Researcher: A loop histidine, beside a tryptophan, marks this site on a bacterial Rieske 2Fe-2S domain-containing protein.

The target is: MKASSDYSPGTSRPAGEYPVGQASDFSERQARVFVINGIEIGVYRRGSRFYAYRNTCPHQGGPVCEGMVLGKVEPNVEGDRTITGERFSEDLLHIVCPWHGYEYDLTTGRCVTDSRMRLRTHDVVQRGEELYVRA

The starting minibinder is: HRRRARREEKEKLIRQFQKFQRKFFEHYLRMEEKFRRRAERGEGSGDVDDEFEKYFERYEHFRKRLEKRLRYYMERNQ

In silico complex, binder last:
């Protein structure tokens, strides 16, 4: 049994890149979660871009990537500029952690209510239809 | 075809919401048990009570926001 069978110096694929499938495998608003080097990483699709975050909420470790993707809550402003409740953005999406409801901007991973918290980010590399995560 | 697609999308949203609520509730039960055990052992102080109250307030706030979001999405997909 080879203890280092997954590593081969001098290959064309850089060490630390892990395949996560093809772009067409991903729908919007739901992450696909992968285990890479013992770490759970959620990969999100937004249009033609892809984002990857560790499945660990910085608040208290909840499985943030198993939560929902929901529109940003915005004030509902009528034509006379009065506020009559809330609406949900169709353009600005948040990742919502299922443990305590902390929300993170889908494209940056920053917590929307606490600037000290941010999801651990991983690069997504796309080569044609193939996607890879750097971990 | 269009009405069938809307019904299927609505059903998917409901399933996602139910799965999300289960994870939320399971975590709540674990936290409630943690605080109960600390109280039974006499380890609680004012700090323990404050910690649980902050958790409960966040839970209620979050639950109410989820209910609003579900109603919004269900009404939009009429």
């Amino acid at each position: 049994m080879k203890a280092s069978s997954d590593y081969s110096p001098g290959t064309s694929r850089p060490a630390g890149e892990y395949p996560v499938g093809q772009a067409s495998d991903f729908s919007e608003r739901q992450a696909r979660v992968f285990v890479i080097n013992g770490i759970e990483i959620g990969v999100y699709r937004r249009g033609s871009r892809f984002y990857a975050y560790r499945n660990t909420c910085p608040h208290q470790g909840g499985p943030v990537c198993e939560g929902m993707v929901l529109g940003k809550v915005e004030p509902n402003v009528e034509g006379d500029r009065t506020i009559t409740g809330e609406r949900f953005s169709e353009d600005l999406l948040h990742i919502v952690c299922p443990w305590h409801g902390y929300e993170y901007d889908l494209t940056t991973g920053r917590c929307v209510t606490d600037s000290r918290m941010r999801l651990r980010t991983h690069d997504v590399v796309q080569r044609g239809e193939e996607l890879y995560v750097r971990a | 075809h269009r009405r069938r697609a809307r019904r299927e999308e609505k059903e998917k949203l409901i399933r996602q919401f139910q799965k999300f609520q289960r994870k939320f509730f399971e975590h709540y039960l674990r936290m409630e048990e943690k605080f109960r055990r600390r109280a039974e052992r006499g380890e609680g102080s004012g700090d323990v009570d404050d910690e649980f109250e902050k958790y409960f307030e966040r839970y209620e706030h979050f639950r109410k926001r989820l209910e609003k979001r579900l109603r919004y999405y269900m009404e939009r997909n009429q």

How do they meet?

Modeller: The binder's first helix covers target M68 and P98, its second reaches target L70 and F88, and both touch that histidine, H100. Every structure, gain, loss and tie here is computed, not measured.

Researcher: True or false: with K12E+Y72R+Y73F, the binder is predicted to bind less well than the start.

Modeller: True, far less well. Binder K12 only grazes the target, but Y72 and Y73 hydrogen-bond to the backbone of target F88 and G71. Losing those bonds may matter, though the variant cannot be placed reliably. The start remains the working design.

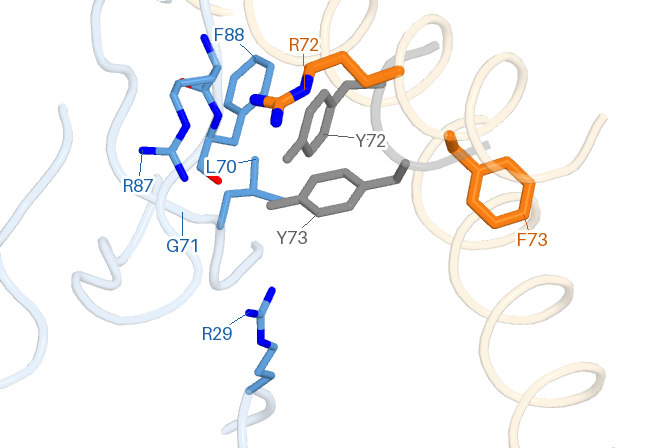
Y73F and Y72R overlaid on the earlier pose near target G71 and F88, with old side chains gray, new ones orange and target residues blue. Here and below, any dashes link polar atoms that lie close in one sampled model; the description keeps to bonds found in a majority of the models.

Researcher: Is F17I+Y55W a weaker or stronger partner?

Modeller: Much weaker, by prediction. Binder F17 rests on target M68, and binder Y55 on target H100. With no dependable arrangement for the variant, neither replacement can be singled out.

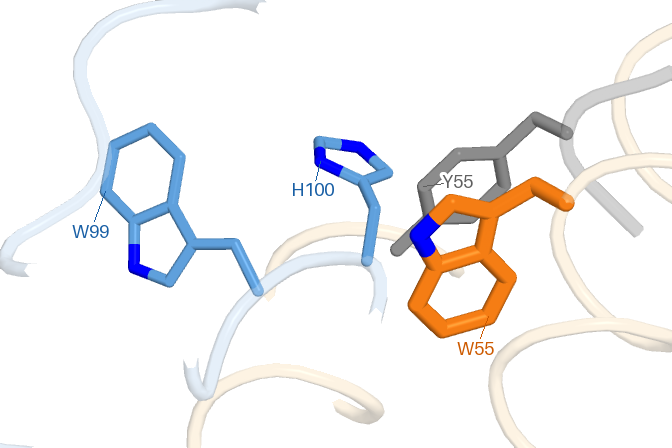
Y55W beside target W99 and H100.

Researcher: Is R69Y better, worse or the same?

Modeller: Predicted better, and it becomes the working design. This second-helix position trades a salt bridge with target E103 for a hydrogen bond to target R29, still touching target L70 and F88. A ring plausibly suits that hydrophobic patch, even though binder Y73 loses its contacts.

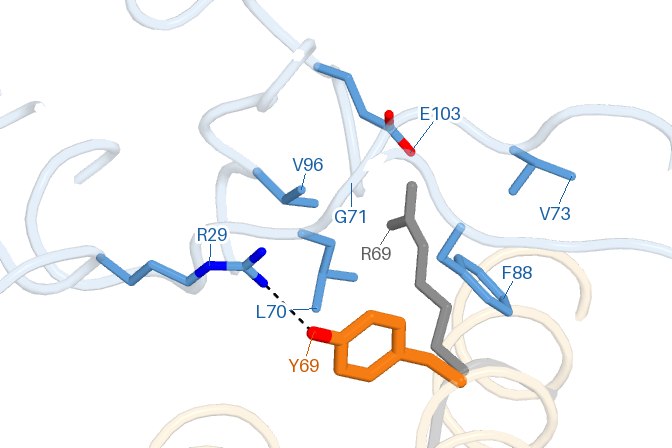
R69Y among target R29, L70, F88 and E103.

Researcher: True or false: F20M weakens predicted binding.

Modeller: False; it is about level, and is not kept. In the first helix, methionine covers target G67, M68, V96 and P98 as phenylalanine does, missing only C97, so the ring seems dispensable.

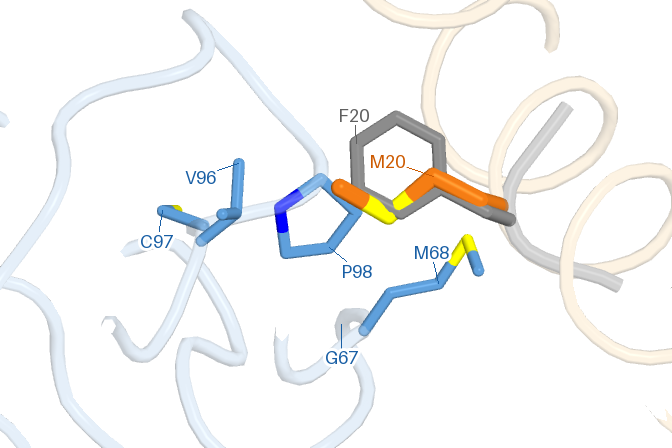
F20M against target M68, V96 and P98.

Researcher: Does R41A+Y55E+R65K make a weaker or stronger partner?

Modeller: Neither, by prediction, so the working design stands. Binder position 41 makes no lasting contact. Binder E55 hydrogen-bonds to target Q60 and H100, while binder K65 keeps the salt bridge to target E103 but loses target L70, G71 and V73. Gains and losses may cancel.

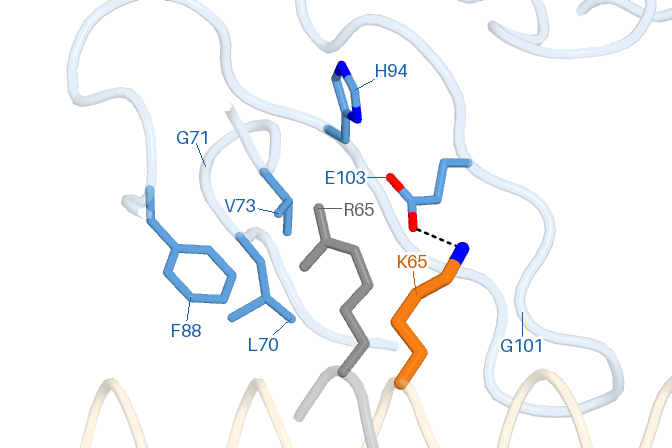
R65K near target L70, V73 and E103.

Researcher: Is H27W+E51D+Y69F better, worse or the same?

Modeller: Computed as far worse, with no trustworthy placement. Tryptophan may crowd target W99 and H100, and phenylalanine lacks tyrosine's hydroxyl for bonding to target R29. Binder E51 has no steady contact to lose.

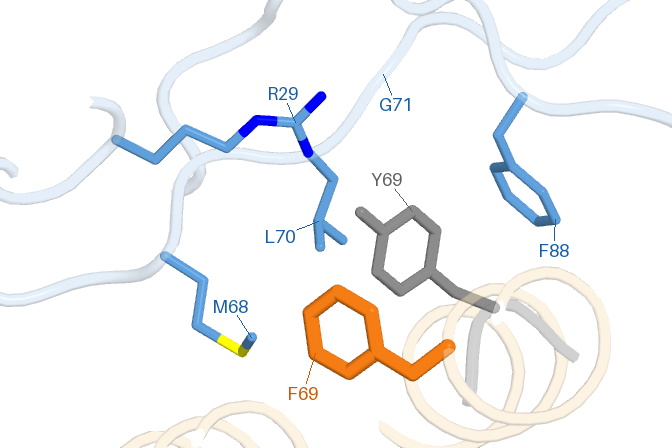
Y69F overlaid on the earlier pose near target R29, L70 and F88.

Researcher: True or false: F20W+E51D+R58Y lowers expected affinity.

Modeller: True, sharply, and its position is uncertain. Tryptophan may be too bulky between target M68 and P98, but this trial also replaces binder R58, which bonds to the backbone of target H100.

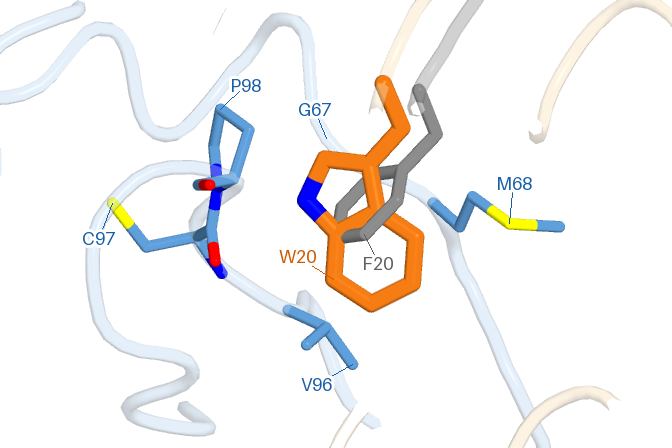
F20W beside target M68, V96 and P98.

Researcher: Is F17Y+F62L+L66Q weaker or stronger?

Modeller: Weaker, as modelled. Binder Y17 and Q66 both touch target M68, but binder positions 62 and 20 lose target V96. Poorer cover of that hydrophobic residue could be the cost.

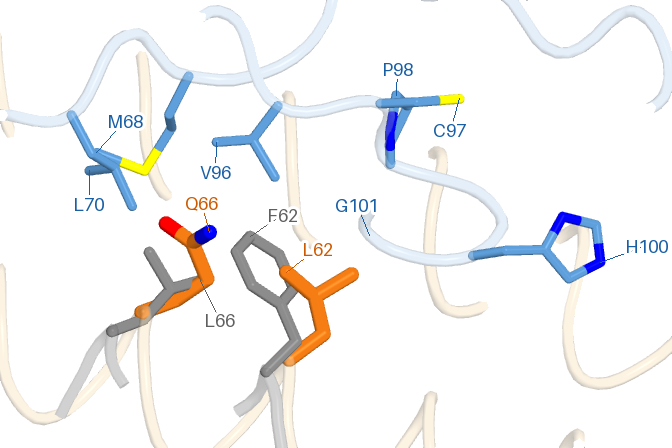
F62L and L66Q near target M68, V96 and G101.

Researcher: Is F20Y+Y55W+R58E better, worse or the same?

Modeller: Far worse in prediction, with no reliable new contacts to read. A hydroxyl may fit badly near target V96, or tryptophan against target H100. Y55W appears in an earlier large loss too, but never alone.

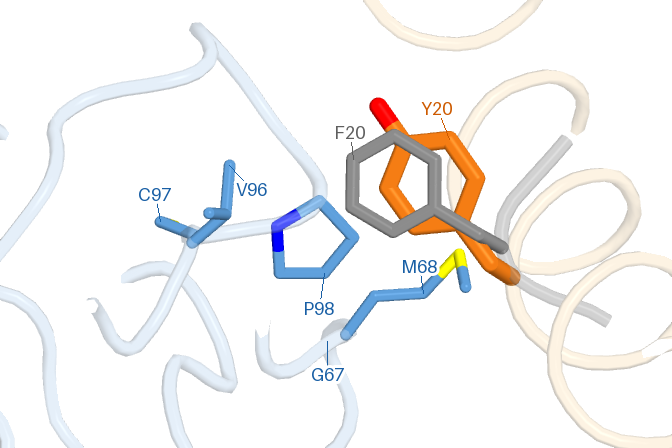
F20Y among target M68, V96 and P98.

Researcher: True or false: K23V+R65M+Y69M is expected to bind less well.

Modeller: True. All three keep some packing, but the salt bridges to target E66 and E103 go, as do binder position 69's contacts with target R29 and F88. Any of these could contribute.

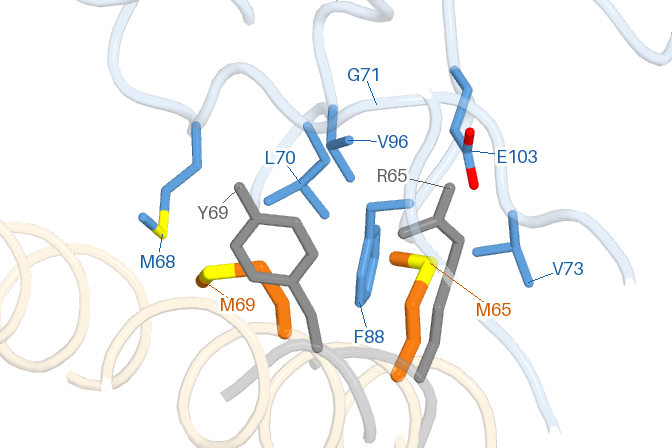
R65M and Y69M near target L70, F88 and E103.

Researcher: Is Y55T+R58H+Y69L a weaker or stronger partner?

Modeller: Weaker, the prediction suggests. Binder T55 and H58 both hydrogen-bond to target H100, but binder L69 retains only target F88, losing R29 and L70. That shorter reach may be responsible.

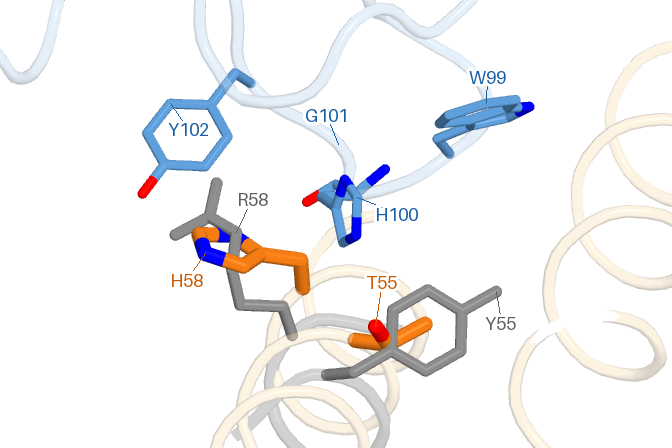
R58H and Y55T beside target H100 and Y102.

Researcher: Is K68R better, worse or the same?

Modeller: Predicted about the same, so lysine stays. Either side chain forms a salt bridge with target E86, suggesting that positive charge suffices.

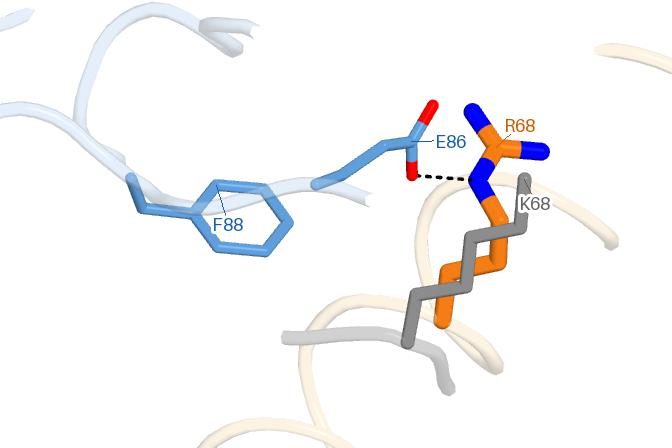
K68R near target E86 and F88.

Researcher: True or false: Y72I reduces modelled binding.

Modeller: True. Tyrosine lies against target R87 and F88, whereas isoleucine meets only E86. Branching close to the backbone may leave it poorly shaped for this surface.

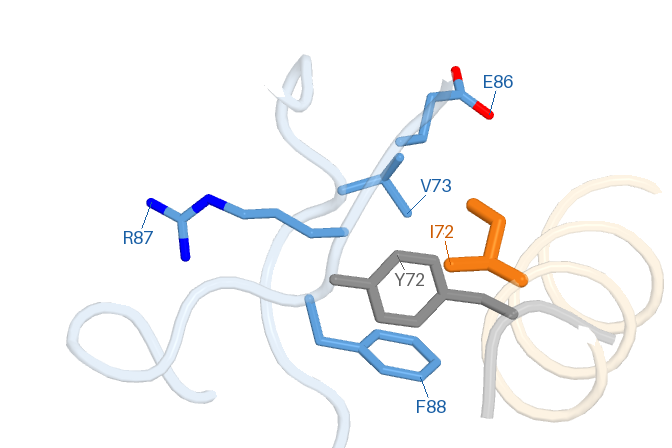
Y72I beside target E86, R87 and F88.

Researcher: Is F20M+K23M weaker or stronger?

Modeller: Stronger, by prediction, and both join R69Y in the working design. Binder M23 gives up the salt bridge to target E66 while still lying against E66 and P98. Since F20M alone is neutral, the gain probably comes from K23M or the pairing, perhaps through continuous hydrophobic cover of target P98.

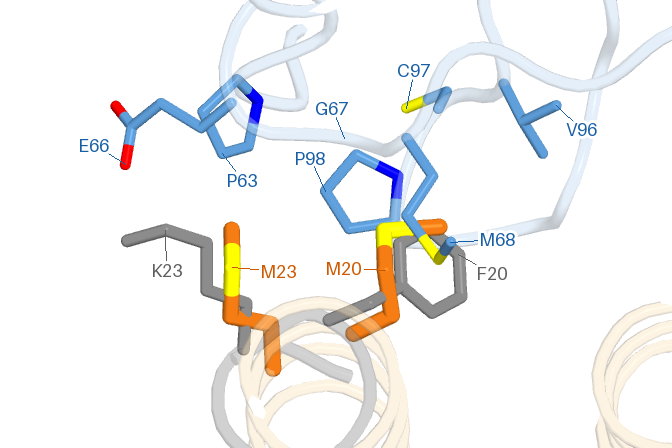
F20M and K23M against target E66, M68 and P98.

Researcher: Is M31R+Y55E+Y59F better, worse or the same?

Modeller: Computed as better, and all are kept. Binder E55 hydrogen-bonds to target H100, where tyrosine bonds to target Q60. Binder F59 newly leans on that histidine, and binder R31 just brushes Q60. Enclosing the histidine may help, although binder H27 loses its bond to it.

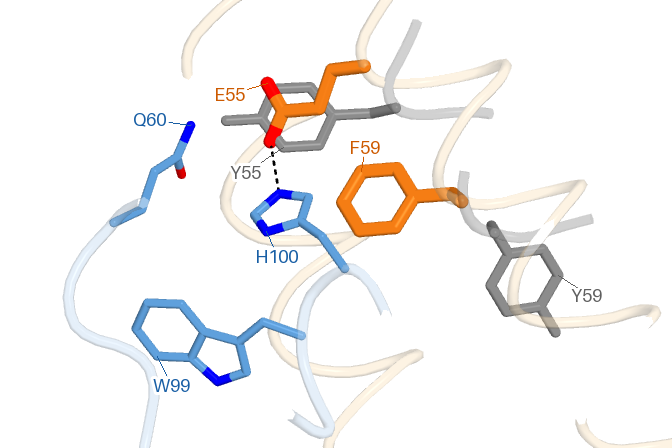
Y55E and Y59F near target Q60, W99 and H100.

Researcher: True or false: K19R+R58E+Y72L is predicted to bind less well than the working design.

Modeller: False; predicted binding improves, and all three carry forward. Binder R19 bonds to the backbone of target E66, a residue lysine only skims. Binder E58 keeps target Y102 and adds a hydrogen bond to target H59. Binder L72 keeps target F88, exchanging target R87 for V73 and E86. The credit cannot be divided.

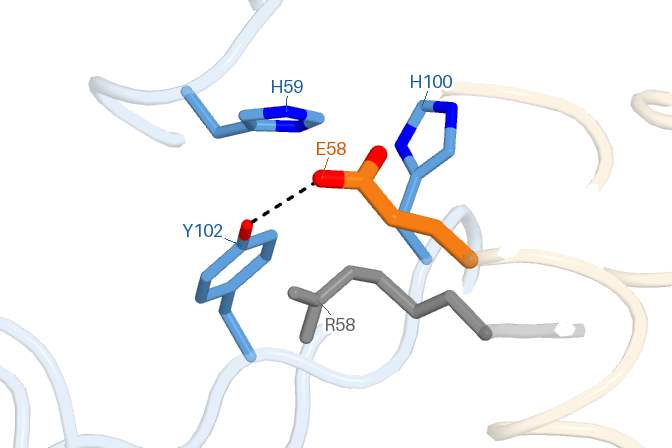
R58E beside target H59, H100 and Y102.

Researcher: Is E58S+F59E weaker or stronger?

Modeller: Much weaker, as modelled, so it is dropped. Serine seems too short, losing the bonds to target H59 and Y102. Binder E59 still touches target H100, but binder E55 lets go of it, possibly because the neighbouring glutamates repel.

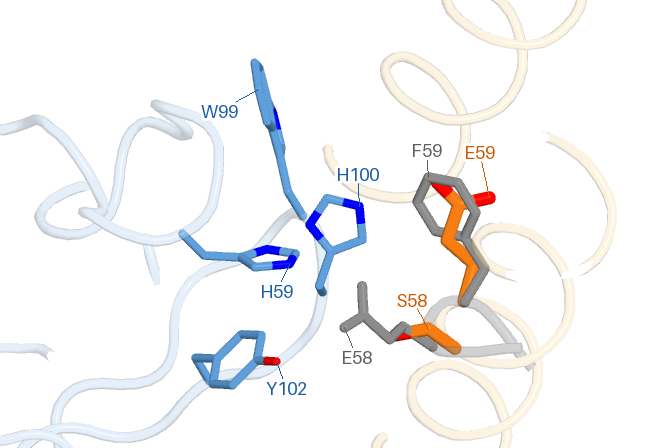
E58S and F59E near target H59, H100 and Y102.

Researcher: Which design is best overall?

Modeller: The one carrying K19R+F20M+K23M+M31R+Y55E+R58E+Y59F+R69Y+Y72L, predicted to bind far better than the start, with a confidently modelled interface.

Its sequence is: HRRRARREEKEKLIRQFQRMQRMFFEHYLRREEKFRRRAERGEGSGDVDDEFEKEFEEFEHFRKRLEKYLRLYMERNQ

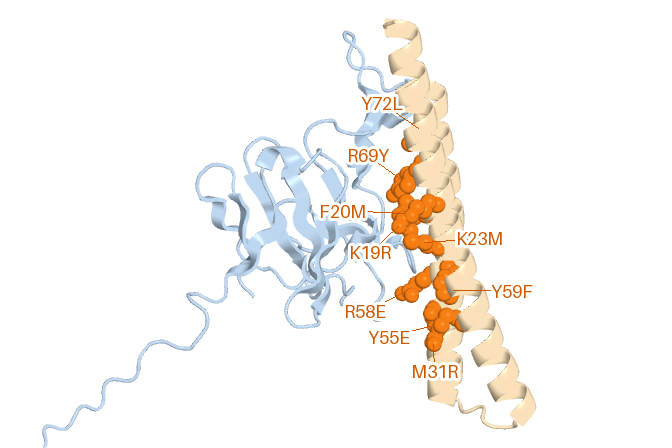
The final complex, with the target pale blue, the binder pale orange and side chains that differ from the start as orange spheres.

Researcher: What does this target want from a binder?

Modeller: The predictions favor methionines at binder positions 20 and 23 over target P98, with binder F17 on target M68 and binder F62 on target V96. Around target H59, H100 and Y102, they favor hydrogen-bonding glutamates at binder 55 and 58, with phenylalanine at 59. Positive charges at binder 65 and 68 pair with target E103 and E86, while tyrosine at binder 69 and leucine at 72 cover target F88. Only R69Y is shown to help by itself.

On the binder, the predictions argue against isoleucine at 72. Less certainly, because these replacements come in groups, they also disfavor tryptophan or tyrosine at 20, tryptophan at 27 or 55, leucine at 62, giving up tyrosine at 69, and pairing serine at 58 with glutamate at 59.